# Sequence variants of a minibinder against YtrA

The target was the HTH-type transcriptional repressor YtrA.

Target sequence: MLIRIDADSARPLFEQVAASVRTDILTGRLVPGDRLPAAREVAEALEINLHTVLRAYQQLRDEGLIDLRRGRGAVVSASATPLAELSHDISALVTRAASLGLSASTLAALIKETDA

Starting binder: SRLAKVFDEQIEFVRRKGKGRVTKEEQIEIYRKLKEAGASDASLRNLKRTEIFAPVPAEDYLEALETLKEAEAKGKAESLAVVPIVPANQRPPQ

Every structure and every effect on binding described here came from computation, not experiment.

1. Carrying S79Y, the binder was predicted to be about as strong as the starting design, which served as the first baseline. S79, in a binder loop, had hydrogen-bonded to target D6. Tyrosine gave up that bond but kept the backbone hydrogen bond to target A7 and the contact with D8, suggesting that the bond to D6 was dispensable here.

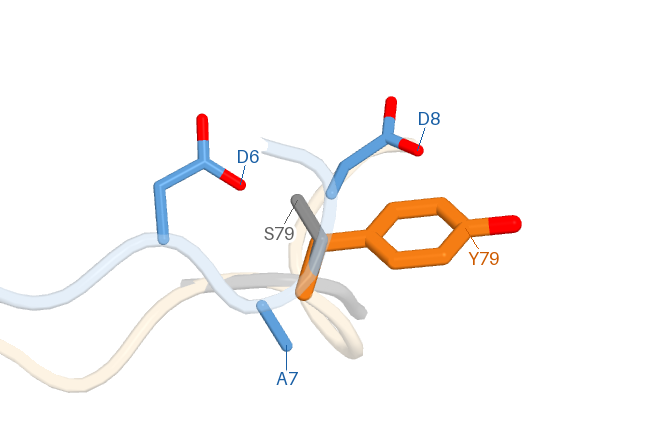
S79Y beside target D6, A7 and D8, with the old side chain in gray, the new one in orange and target residues in blue. Dashes in these pictures mark polar contacts in a single prediction; the description keeps to bonds found in a majority of the models.

2. Once S79R was made, the modelled binder gripped the target about as tightly as the baseline, though in a shifted pose. Arginine left target D6, A7 and D8 to lie against I5 and L46, hydrogen-bonding to the backbones of I5, L46 and E47. Binder A81 switched its backbone partner from target I5 to I3. The binder's strand seemed to have found a comparable pairing, and the mutation was not kept.

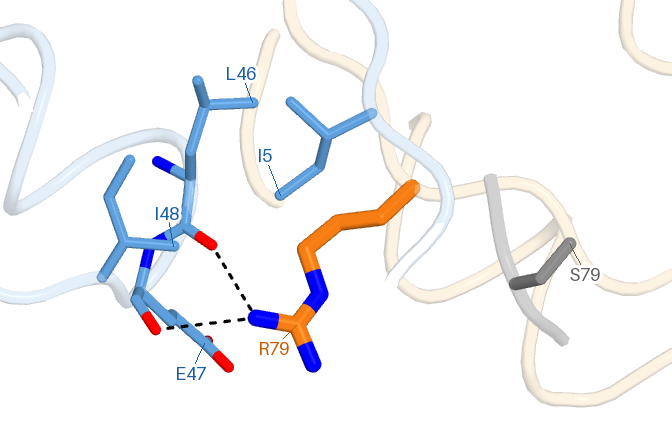
S79R with target I5, L46, E47 and I48, the old binder overlaid on the new pose.

3. According to the prediction, the variant with I85V and R91F bound worse than the baseline. On the binder's strand, I85 had paired with the backbone of target M1 and nestled against I3, P37 and V42. The shorter valine touched M1, L30 and D34 instead. In the following binder loop, F91 lost the arginine's salt bridge to target E41, while A88 and N89 lost hydrogen bonds to target R35 and D34, respectively. Either mutation could have caused the decline.

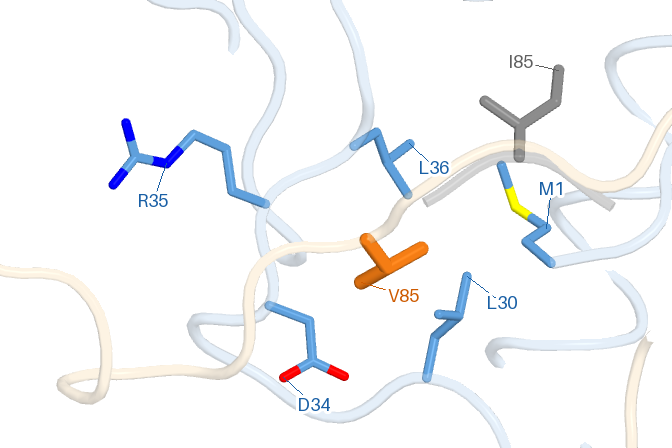
I85V with target M1, L30, D34, R35 and L36, the old binder overlaid on the new pose.

4. With D60Q, predicted affinity stayed level with the baseline. From the binder's fourth helix, glutamine rested against target M1 and hydrogen-bonded to its backbone, just as aspartate had. That role apparently did not need a negative charge. Binder E63 stopped packing against target R4 at no evident cost.

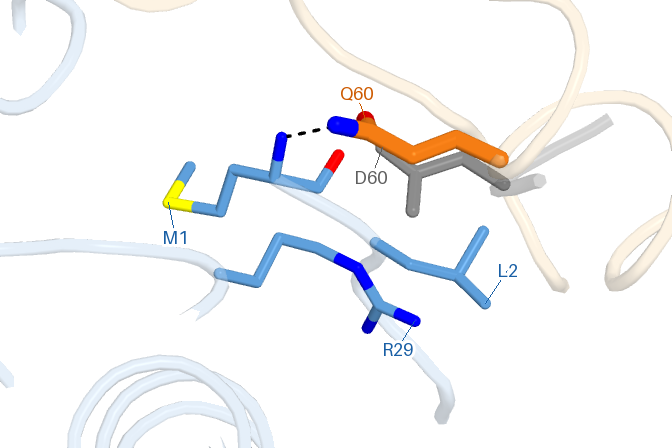
D60Q near target M1, L2 and R29.

5. Carrying N89S, the binder was expected to be neither stronger nor weaker than the baseline. The loop asparagine had hydrogen-bonded to target D34 and the backbone of R35, whereas serine only grazed R35. Binder A88 also lost its backbone bond to target R35. The contacts did not explain why these losses mattered so little.

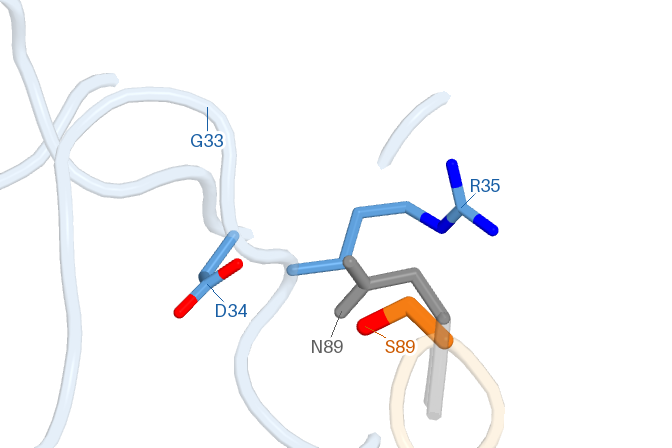
N89S beside target G33, D34 and R35.

6. Once R49K and R91Q were made, the predicted grip was far looser than the baseline's. R49, in the binder's third helix, had formed a salt bridge with target E47, and R91 another with target E41. Lysine retained a positive charge and glutamine did not, but the variant could not be placed reliably on the target. Its contacts, and each mutation's share of the loss, remained unknown.

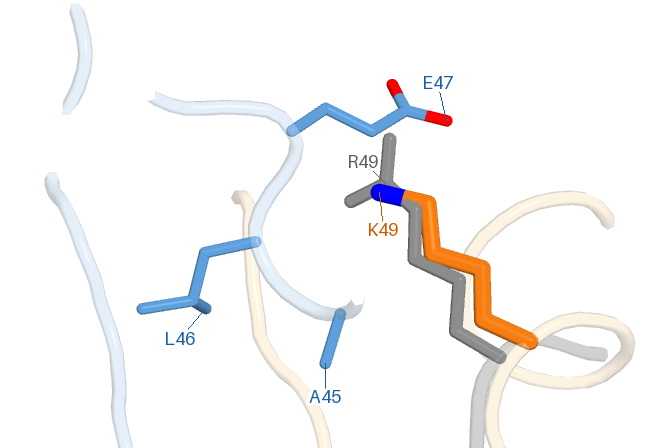
R49K with target A45, L46 and E47.

7. According to the prediction, the R49N variant bound much as the baseline did. The short, neutral asparagine lost the salt bridge and packing with target E47 and only brushed A45. Binder V83 gained a contact with target A45, which may have compensated. The salt bridge did not appear essential, and the starting design remained the baseline.

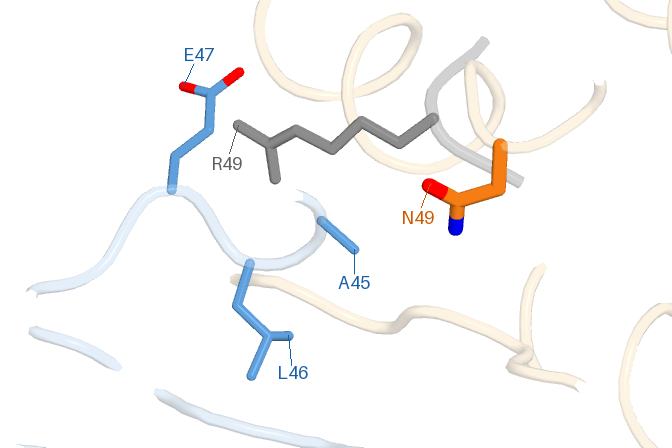
R49N with target A45, L46 and E47.

8. With P84V, predicted affinity rose far above the baseline. Proline had leaned on target L2, while valine only skimmed M1 and L2. Other contacts disappeared too, including binder V82's with target L2 and binder A88's backbone bond to target R35, so the contacts did not explain the gain. A plausible reason lay in the binder's strand: proline fits poorly into regular β structure, whereas valine favors it, and the neighbors V83 and I85 both paired with the target's backbone. This variant became the baseline.

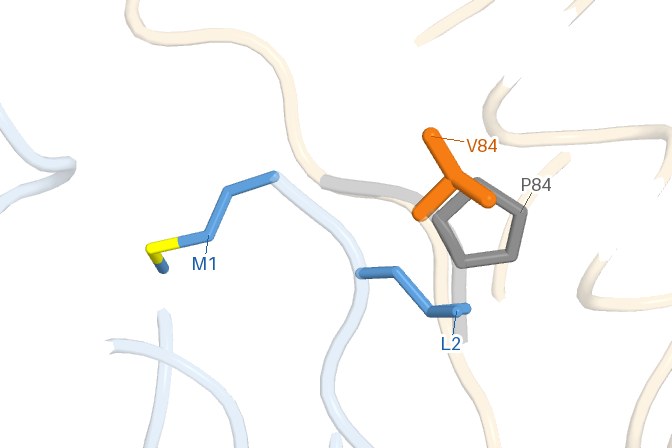
P84V beside target M1 and L2.

9. Carrying V84L, the binder was predicted to be far weaker than the new baseline. Leucine made fuller contact with target L2, and binder D60 gained a contact with target R29, while binder F53 lost one with target A45. Valine's branching next to the backbone, which favors an extended strand, probably mattered more than reaching L2.

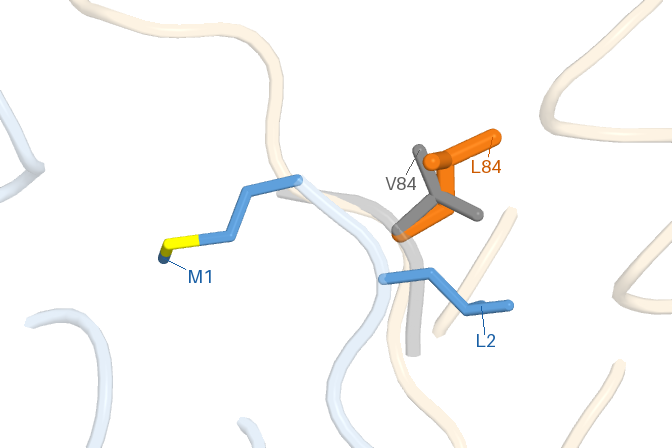
V84L beside target M1 and L2.

10. Once V83Y was made, the modelled binder held the target far more loosely than the baseline did. Tyrosine preserved this strand position's backbone bond to target I3 and its contact with L46, and also reached A45. Meanwhile, binder F53 lost its own contact with target A45. The large ring may have crowded a site suited to valine, outweighing the contacts gained elsewhere along the strand.

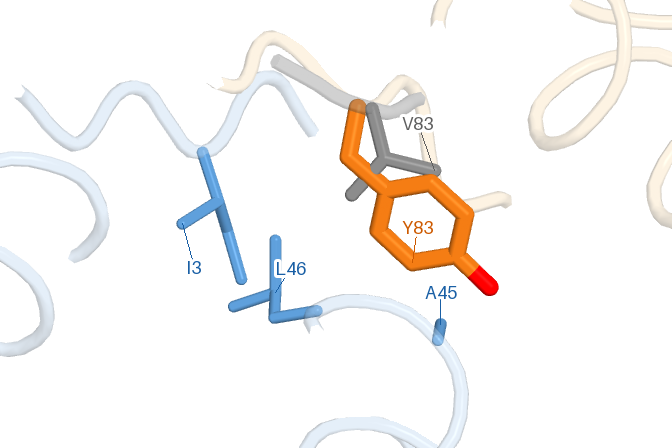
V83Y with target I3, A45 and L46.

11. According to the prediction, the S79N variant bound worse than the baseline. Asparagine kept the backbone bond to target A7 but exchanged serine's hydrogen bond to D6 for one to D8. Tyrosine and arginine had both lost the D6 bond without penalty in the starting design, so that loss alone was not a convincing explanation.

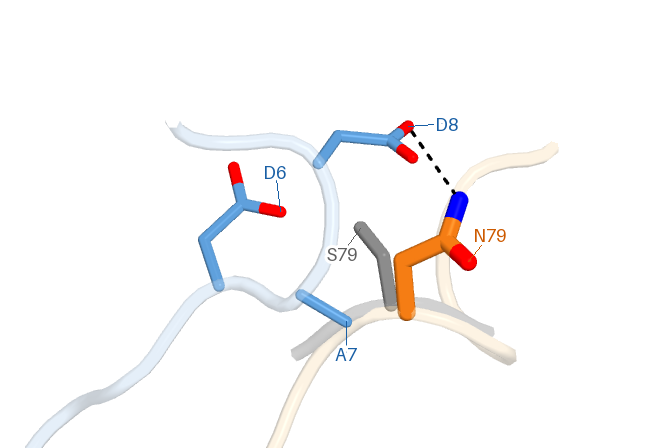
S79N beside target D6, A7 and D8.

12. With R49I, computed affinity fell far below the baseline. Arginine had formed a salt bridge with target E47 and a hydrogen bond to the backbone of A45, whereas isoleucine simply rested on A45. Since asparagine had been tolerated without the bridge, this spot may have preferred a polar side chain, or the arginine may have mattered more after P84V.

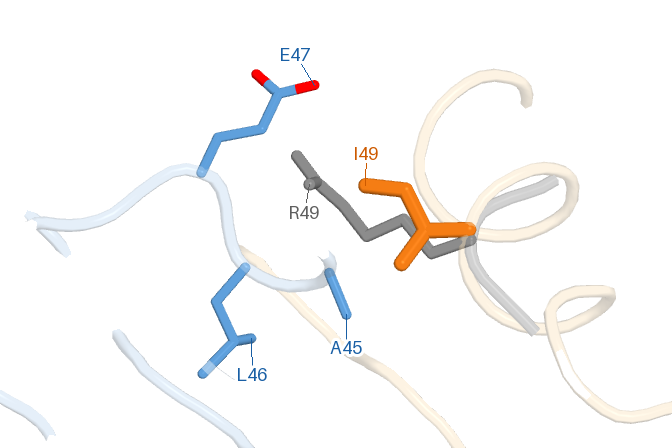
R49I with target A45, L46 and E47.

13. Carrying A88I, the binder was predicted to be stronger than the baseline. The loop alanine had made no lasting contact in that design. Isoleucine lay across target R35, L36 and P37 and restored the backbone bond to R35, while binder P87 gained a contact with target L30, and binder V82 with target L2. The larger hydrophobic side chain probably helped seat the loop. A88I joined P84V in the baseline.

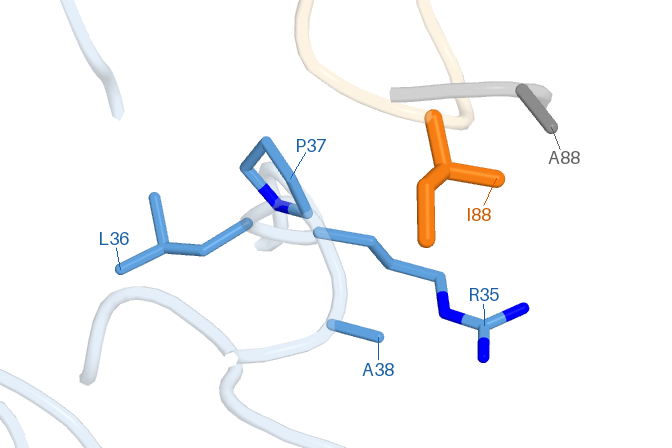
A88I with target R35, L36, P37 and A38.

14. Once V84M was made, the expected grip was much looser than the baseline's. Methionine settled against target L2, and binder D60 lost its hydrogen bond to the backbone of target M1. As with leucine, closer contact with L2 came with poorer predicted binding, supporting the idea that the strand benefited from a β-branched residue here.

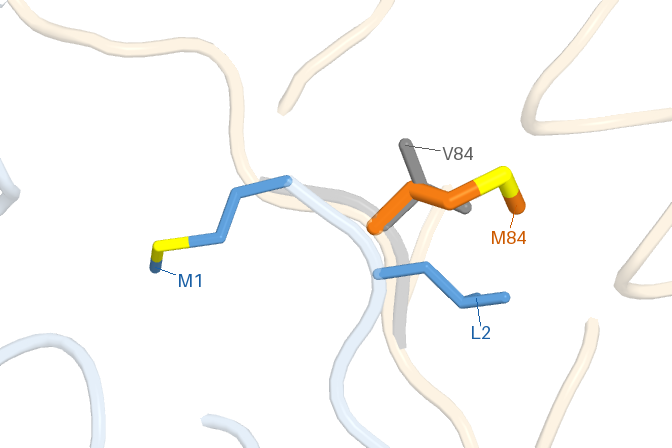
V84M beside target M1 and L2.

15. According to the prediction, the variant with L80F and V83T bound far worse than the baseline. On the binder's strand, L80 had only grazed target I5, whereas phenylalanine lay against D6, which also gained a salt bridge from binder K76. T83 kept the backbone bond to target I3 and touched A45 as well as L46. A hydroxyl in that nonpolar patch, or an aromatic ring beside aspartate, could have been costly, but neither mutation was tested alone.

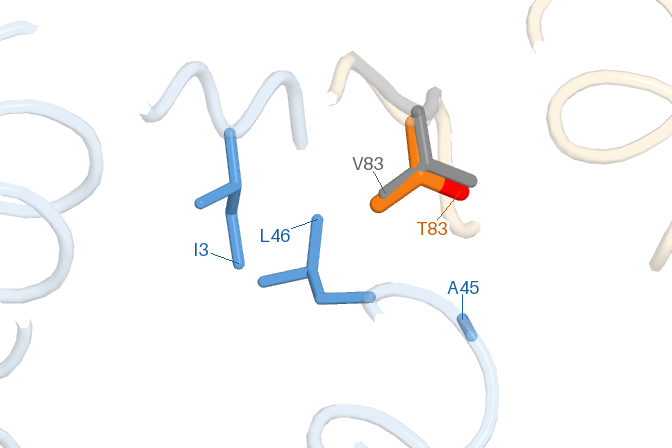
V83T with target I3, A45 and L46.

16. With S79N and P87I together, predicted affinity dropped far below the baseline. N79 again traded the hydrogen bond to target D6 for one to D8. In the loop after the binder's strand, P87 had touched target L30, and isoleucine added M1, D34 and P37. However, binder I85 lost target V42, and binder I88 lost its backbone bond to target R35. S79N had already hurt an earlier baseline on its own, so the part played by P87I was uncertain.

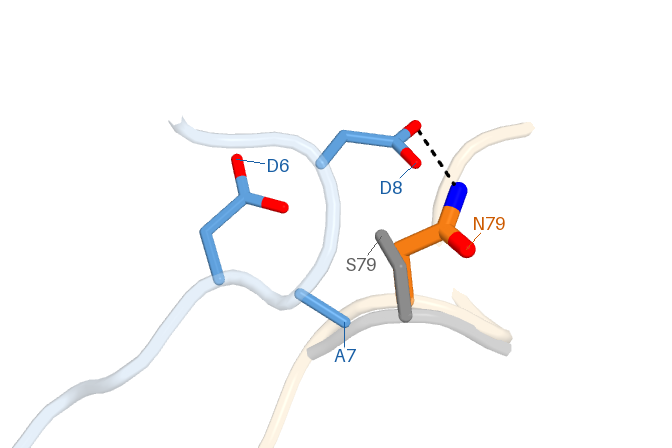
S79N with target D6, A7 and D8.

17. Carrying N89R, the binder was expected to be far weaker than the baseline. Arginine formed a salt bridge with target D34 in place of asparagine's hydrogen bonds to D34 and the R35 backbone. Binder I88 came away from target L36 and P37, and binder Q90 lost its bond to target D34. Because the small serine had been tolerated earlier, the likelier problem was a long side chain disturbing its neighbors.

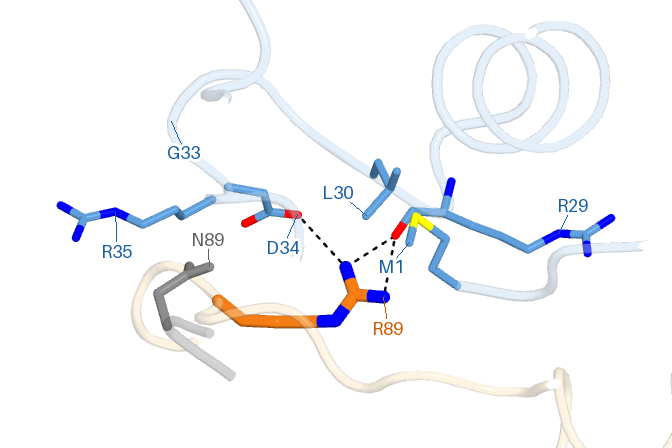
N89R with target M1, R29, L30, G33, D34 and R35.

18. Once E63R and V86P were made, the modelled binder gripped the target more tightly than the baseline did. In the binder's fourth helix, E63 had formed salt bridges with target R4 and R29. Arginine bridged to target D24 instead and kept the contact with L2, despite lying against the like-charged R29. Binder D60 gained packing with target M1, but lost a salt bridge to R29 and sat near the negative D24. Just past the binder's strand, V86 had brushed target P37, and proline brushed both M1 and P37. The new charge pairing or a stiffer loop could have helped, and both mutations were kept without their effects being separated.

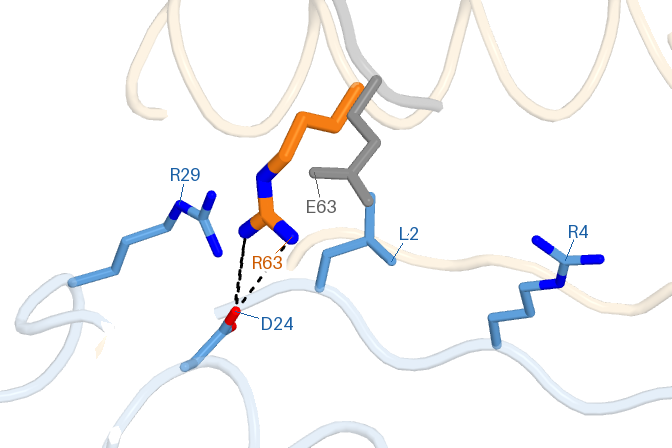
E63R with target L2, R4, D24 and R29.

The best design carried E63R, P84V, V86P and A88I. It was predicted to bind far better than the starting design, and its interface was modelled with confidence.

Final binder: SRLAKVFDEQIEFVRRKGKGRVTKEEQIEIYRKLKEAGASDASLRNLKRTEIFAPVPAEDYLRALETLKEAEAKGKAESLAVVVIPPINQRPPQ

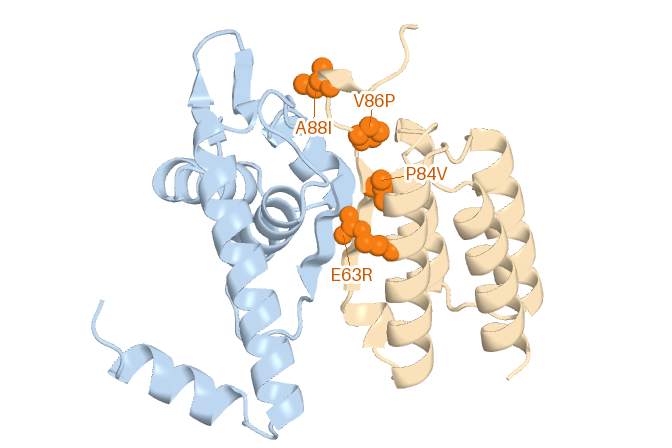
The final complex, with the target in pale blue, the binder in pale orange and side chains that differ from the start as orange spheres.

Against this target, the predictions favored a binder strand paired with YtrA's N-terminal segment, with binder S79, A81, V83 and I85 bonded backbone to backbone with target A7, I5, I3 and M1. Nonpolar, β-branched side chains suited this strand: V83 against target A45 and L46, V84 beside target L2, and I85 against target P37 and V42. Proline, leucine and methionine at binder position 84, and tyrosine at 83, were strongly disfavored. Threonine at 83 and valine at 85 fared poorly too, but were only tried in double mutants.

Beyond the strand, the predictions favored a hydrophobic isoleucine at binder position 88, lying across target R35 to P37, and a small polar residue rather than arginine at 89, near target D34. Around this core, binder R49, R63 and R91 formed salt bridges with target E47, D24 and E41, although none was shown to be essential, and R63 was favored only together with P86. Isoleucine at binder position 49 and asparagine at 79 were best avoided. Overall, the predictions seemed to reward side chains that suited the local backbone and left their neighbors well seated, more than those that simply touched more of the target.